User: Which surface of the target does this nanobody cover? The target is UPF0235 protein OM076_24185 from Solirubrobacterales, possibly just one domain of it.

Target sequence: MTDVSVRLQPRARRDEVVGERAGAIVIRVTAPPVDGKANAALCALVARAAGVPPSRVSVVRGQTSRDKVVRVEGVDEELLKKALLSQSSN

Starting nanobody: QVQLAESGGGLVQPGGSLRLSCSASGGTSRINTMGWYRQAPGKQRELVASILLTVGDVTNYADSVKGRFTISRDNVEKRVYLEMNNLKPEDTAVYYCNAYKRLRDYWGQGTQVTVSS

Modelled complex:
Amino acid sequence: MTDVSVRLQPRARRDEVVGERAGAIVIRVTAPPVDGKANAALCALVARAAGVPPSRVSVVRGQTSRDKVVRVEGVDEELLKKALLSQSSN
Amino acid sequence: QVQLAESGGGLVQPGGSLRLSCSASGGTSRINTMGWYRQAPGKQRELVASILLTVGDVTNYADSVKGRFTISRDNVEKRVYLEMNNLKPEDTAVYYCNAYKRLRDYWGQGTQVTVSS
């Protein structure tokens, strides 16, 4: 299992992997931060970038905070970070 | 932008084998992941197998297909294969090729796989 630190920015104009800042990957999602929608959108984005089923991705810390820890099964940390950062628009 | 074409589906007996092929064309540079999803009647589309192209061709499989299915790719072109062995009736579904690039999914039109006695 691999944990990655994420700074989530909900209600964005588009989904976006912004970059890495202070050891966290900054991710924008269009979903609002209500009823777990932003967390679900984050998990879906991470699963797609890592090439794993959505059931292998969860928010394990910071459920109601912008600063979160996301857990991914079946992908190592360096590989996961590279996969996410390769999604950056530049 | 990215265009995907699948082939290799069909009807096969339980225990049989099929090989699916998918070619990607158009703007294929920087494709992060290619893979196969499937959707059976009344079920949600699910990941079957993926290959992460950005870092050494790392593969992942749904638990239900591990040991029976193998994803691989062409060394030169953006083409992926799904070798399916020991097929079961539960594998019956429409199989879709997928490419994931810059947070966007691209899908093929799907190919039917039917496993029936």

Reply: It covers the helix carrying target residues L45, R48 and A49, the stretch from G51 to R56, and the helix running through L79 to Q87. It also reaches D15 to V17 at the edge of a strand. Numbering is sequential along each chain and follows no antibody scheme. All the structures, and the effect of every mutation, come from computation rather than measurement.

User: Is T54A, in the binder's CDR2, bad news for predicted binding?

Reply: No, it's good news in the prediction, and this mutant becomes the running best. Threonine and alanine both only graze the target's S86, so the contacts don't explain the gain. The smaller side chain may suit the loop's shape better.

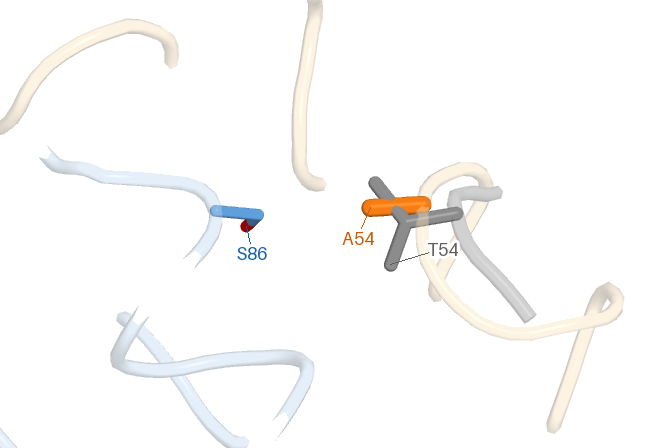
T54A beside the target's S86, with the old side chain in gray, the new one in orange and target residues in blue. Throughout, dashed lines are the polar contacts of just the one model drawn; a bond that most other predictions lack is treated as absent in the text.

User: Does A54G, at the same position, improve the modelled affinity?

Reply: No, modelled affinity drops, so A54 stays. Removing the methyl group ends the faint contact with the target's S86, and glycine may also make the loop too flexible. Of the residues seen here, alanine fares best, so smaller is not always better.

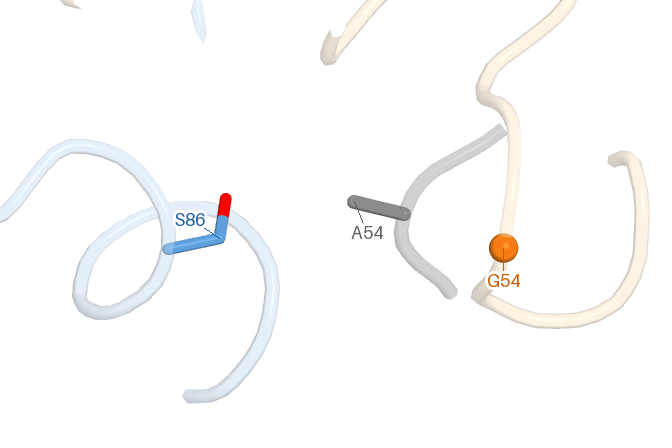
A54G with the target's S86.

User: Does Y100F in CDR3 make the binder bind the target better?

Reply: Yes, predicted binding goes up sharply, and Y100F joins T54A in the running best. Either ring rests against the target's R48, A49 and Q87. The chemical difference is tyrosine's hydroxyl, which has no hydrogen bond to the target. Enclosing a polar group without a partner is costly, which may be why phenylalanine does better.

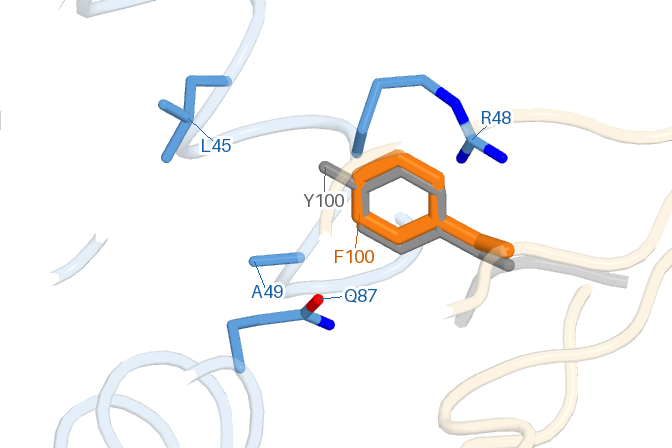
Y100F with the target's L45, R48, A49 and Q87.

User: With D105W in CDR3, would the binder lose grip on the target?

Reply: Yes, its grip is expected to loosen, so D105 stays. Aspartate forms a salt bridge with the target's R48, whereas tryptophan just lies against it. The binder's Y37 and N98 also lose their hydrogen bonds to R48, suggesting that the bulky ring disturbs the whole polar arrangement around this arginine.

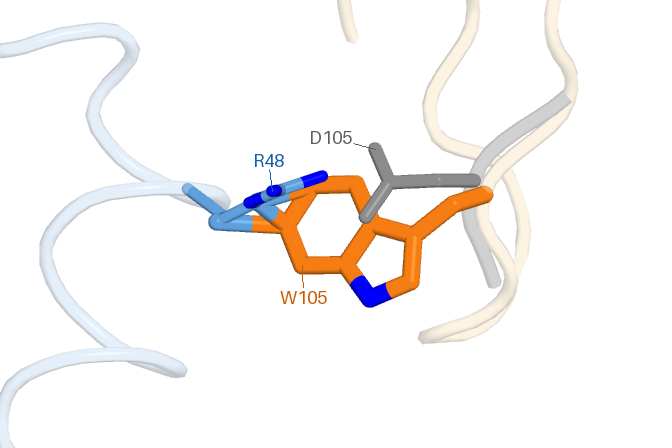
D105W with the target's R48.

User: Is N32P in CDR1 bad news for binding?

Reply: No, it's very good news in the prediction, and the running best takes on N32P. Asparagine hydrogen-bonds to the target's S86 and touches Q87, while proline simply nestles against both.

Elsewhere, the binder's T33 gains a hydrogen bond to the backbone of the target's A49, and its N60 gains one to the backbone of G51. The backbone of the binder's F100 now bonds to the target's Q87, while that of its Y61 lets go of R56. Proline restricts the chain's movement and may hold CDR1 in a shape that seats the whole binder better.

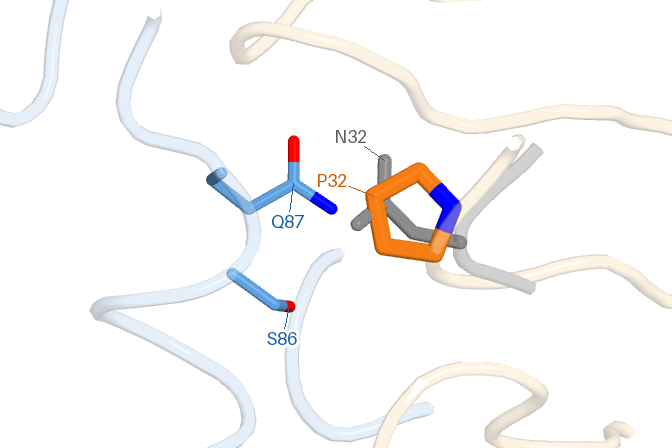
N32P with the target's S86 and Q87.

User: Does P32E improve the affinity for the target?

Reply: No, computed affinity drops steeply, and P32 is kept. Glutamate still lies against the target's S86 and Q87, but the hydrogen bonds that the binder's T33, N60 and F100 gained with proline disappear. The binder's Y61 regains its bond to the target's R56, and N60 leans on V52, without making up the loss. This fits the idea that proline acts through loop shape.

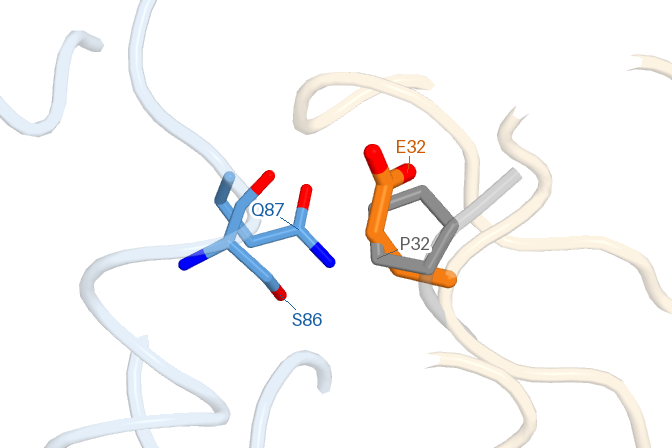
P32E with the target's S86 and Q87.

User: Does L103M in CDR3 make it bind better?

Reply: No, predicted binding stays about the same, and the running best keeps L103. Both side chains fit against the target's D15, E16, V17, L45 and Q87, and the backbone hydrogen bond to Q87 persists. This patch seems to accept either of these similarly sized hydrophobic residues.

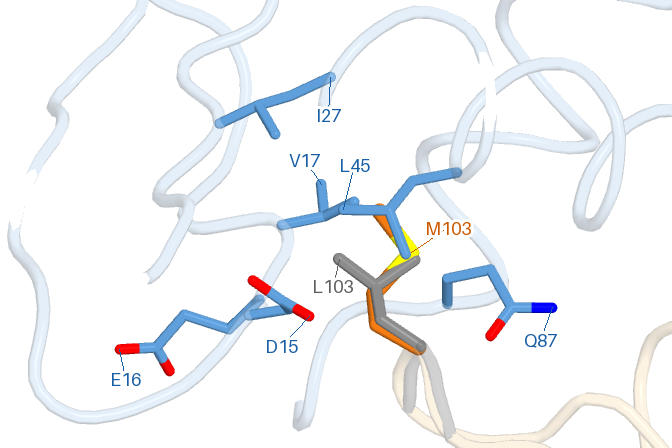
L103M with the target's D15, E16, V17, I27, L45 and Q87.

User: Would the F100L mutant lose grip?

Reply: Yes, its modelled grip loosens, so F100 stays. In the running best, the ring reaches the target's L45 as well as R48, A49 and Q87. Leucine keeps the other contacts, including the backbone bond to Q87, but falls short of L45. The binder's N60 also loses its bond to the target's G51, while Y61 regains its bond to R56. Taken with tyrosine, this suggests the site prefers a side chain that is both broad and nonpolar.

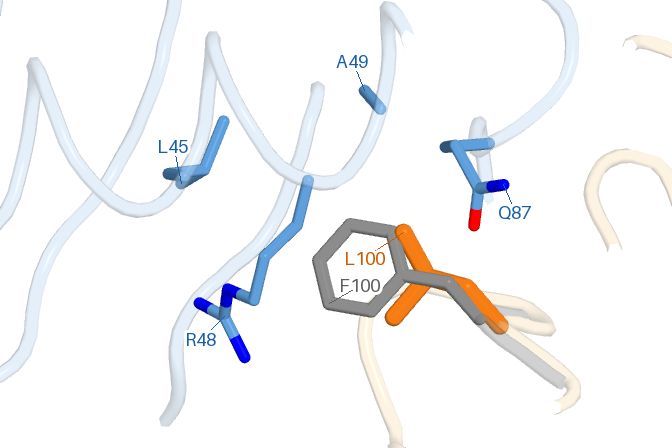
F100L with the target's L45, R48, A49 and Q87.

User: Is V55A in CDR2 bad news for binding?

Reply: No, it's predicted to be neither good nor bad, and V55 remains. Valine sits against the target's L79 and K82. Alanine touches both and adds A83, so a small nonpolar side chain appears to be enough against this helix.

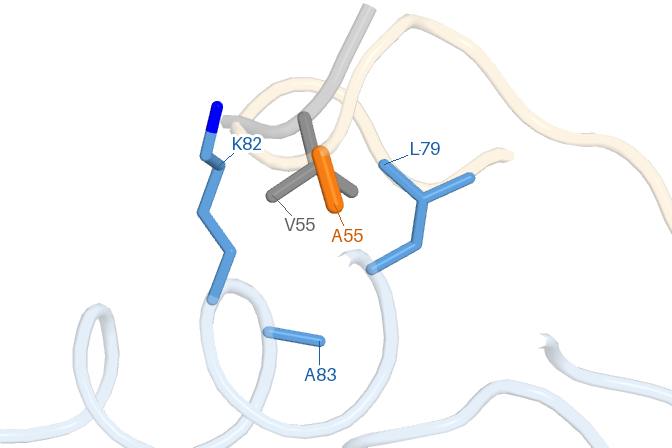
V55A with the target's L79, K82 and A83.

User: Does V58M, also in CDR2, improve affinity?

Reply: No, computed affinity is steady, so the mutation is not carried forward. Valine touches the target's L79, and the longer methionine reaches V75 too. Meanwhile the binder's N60 loses its hydrogen bond to the backbone of the target's G51. These changes may cancel out, or neither may matter much.

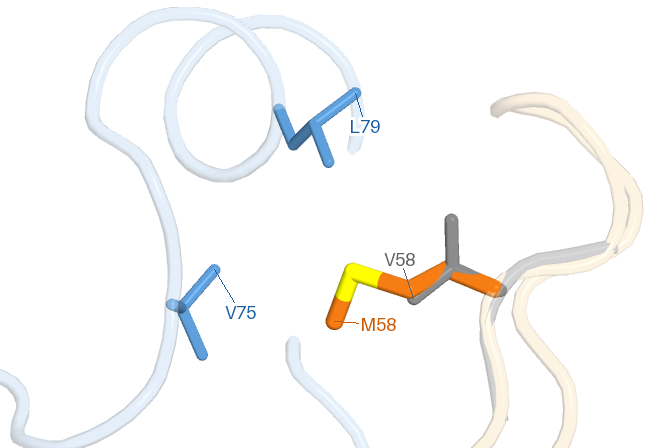
V58M with the target's V75 and L79.

User: Does T33L in CDR1 make the binder bind better?

Reply: No, it is predicted to bind far worse, and T33 stays. Threonine hydrogen-bonds to the backbone of the target's A49. Leucine has no hydroxyl to offer and only brushes R48 and A49. The binder's L47 also comes away from the target's V52 and P53, and its S50 no longer rests against G51. The larger side chain probably both forfeits the bond and pries the neighboring surfaces apart.

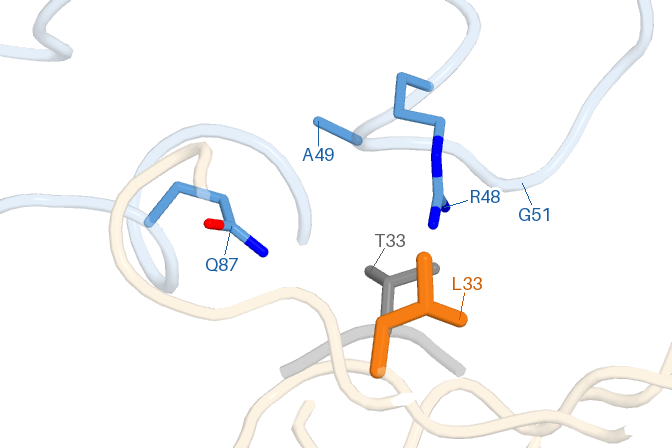
T33L with the target's R48, A49, G51 and Q87.

User: With P32Q, would the binder lose grip?

Reply: Yes, its predicted grip loosens greatly, so the running best keeps proline. Like glutamate, glutamine touches the target's S86 and Q87, yet the hydrogen bonds from the binder's T33, N60 and F100 vanish and the one from Y61 returns. Glutamine is neutral, so charge is unlikely to be the main trouble with glutamate. Asparagine, glutamate and glutamine all lack proline's constraint on the backbone.

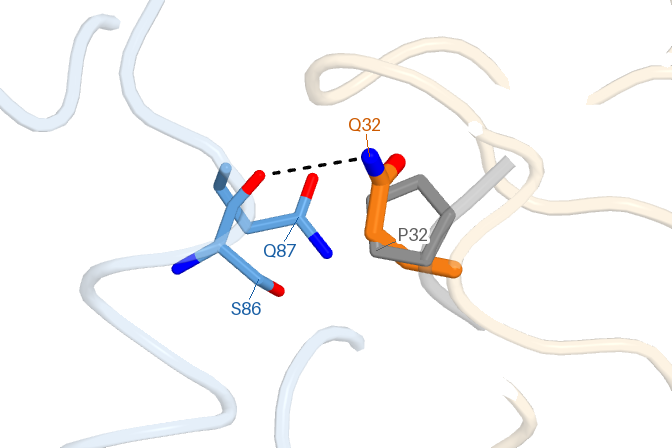
P32Q with the target's S86 and Q87.

User: Is R30L in CDR1 bad news for binding?

Reply: No, the prediction is neither good nor bad, and R30 remains. Arginine only skims the target's S86, and leucine makes no lasting contact. The position lies at the rim of the interface, where there seems to be little to lose.

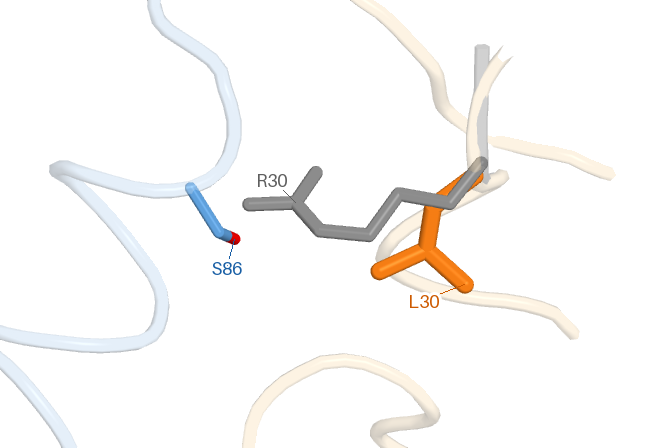
R30L with the target's S86.

User: Does N98Q in CDR3 improve affinity?

Reply: No, modelled affinity holds steady, so N98 stays. Asparagine hydrogen-bonds to the target's R48, while the longer glutamine hardly meets it. The binder's D105 gains some packing against R48. The asparagine's bond appears dispensable, perhaps because other binder residues still engage the arginine.

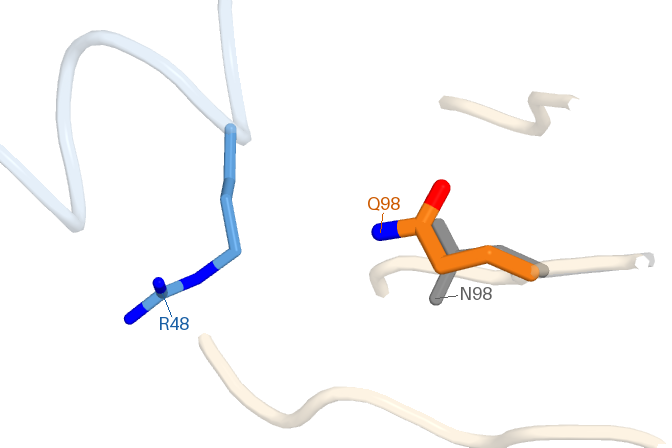
N98Q with the target's R48.

User: Does D105A make it bind the target better?

Reply: No, predicted binding stays about the same, and the running best is unchanged. Alanine gives up the salt bridge and is left just grazing the target's R48, so that bridge seems to contribute little overall. The setback with tryptophan therefore more likely comes from its bulk and the disrupted bonds of the binder's Y37 and N98 than from the missing charge.

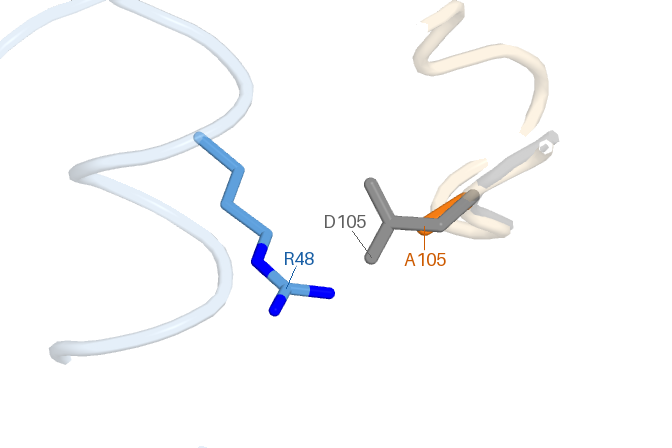
D105A with the target's R48.

User: Would L52F, in CDR2, make the binder lose grip?

Reply: Yes, its grip is expected to loosen a great deal, so L52 stays. Leucine fits between the target's A50 and L79, spanning the helices. Phenylalanine keeps L79 and picks up K82 and A83, but leaves A50. The ring may be too large for leucine's niche and be pushed toward one helix, where the added contacts don't compensate.

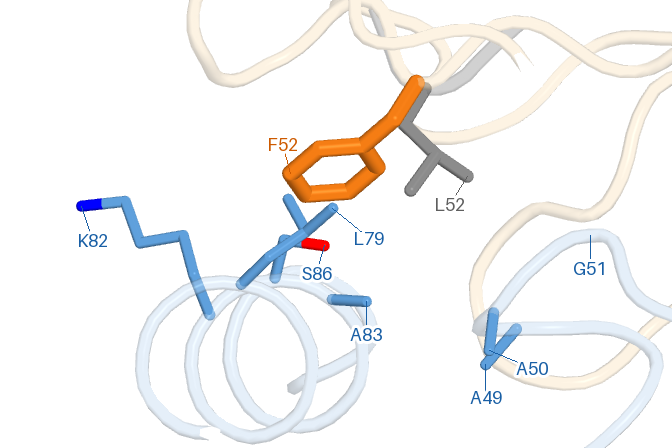
L52F with the target's A49, A50, G51, L79, K82, A83 and S86.

User: Which design comes out best overall?

Reply: The one carrying N32P, T54A and Y100F. It is predicted to bind far better than the starting nanobody, and its modelled interface is a confident one, though real binding is unknown.

Its sequence: QVQLAESGGGLVQPGGSLRLSCSASGGTSRIPTMGWYRQAPGKQRELVASILLAVGDVTNYADSVKGRFTISRDNVEKRVYLEMNNLKPEDTAVYYCNAFKRLRDYWGQGTQVTVSS

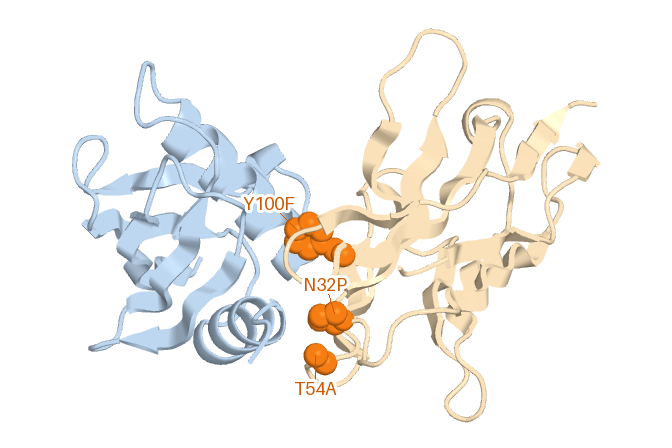
The whole final complex, with the target in pale blue, the binder in pale orange and the side chains that differ from the start as orange spheres.

User: So what does this target want from a binder?

Reply: The predictions favor a close, well-shaped fit against its helices. That means proline at binder position 32, against the target's S86 and Q87, and a small hydrogen-bonding threonine at 33, facing the backbone of A49. They favor leucine at 52, between the target's A50 and L79, and phenylalanine at 100, over L45, R48, A49 and Q87. Alanine is preferred at 54, and either leucine or methionine serves at 103.

Binder positions 30, 55, 58, 98 and 105 each tolerate a substitution, and neither the salt bridge from D105 nor the hydrogen bond from N98 to the target's R48 looks essential on its own. The predictions argue against extra bulk at 33, 52 and 105, flexible polar residues at 32, glycine at 54, and either adding a hydroxyl or giving up the ring at 100.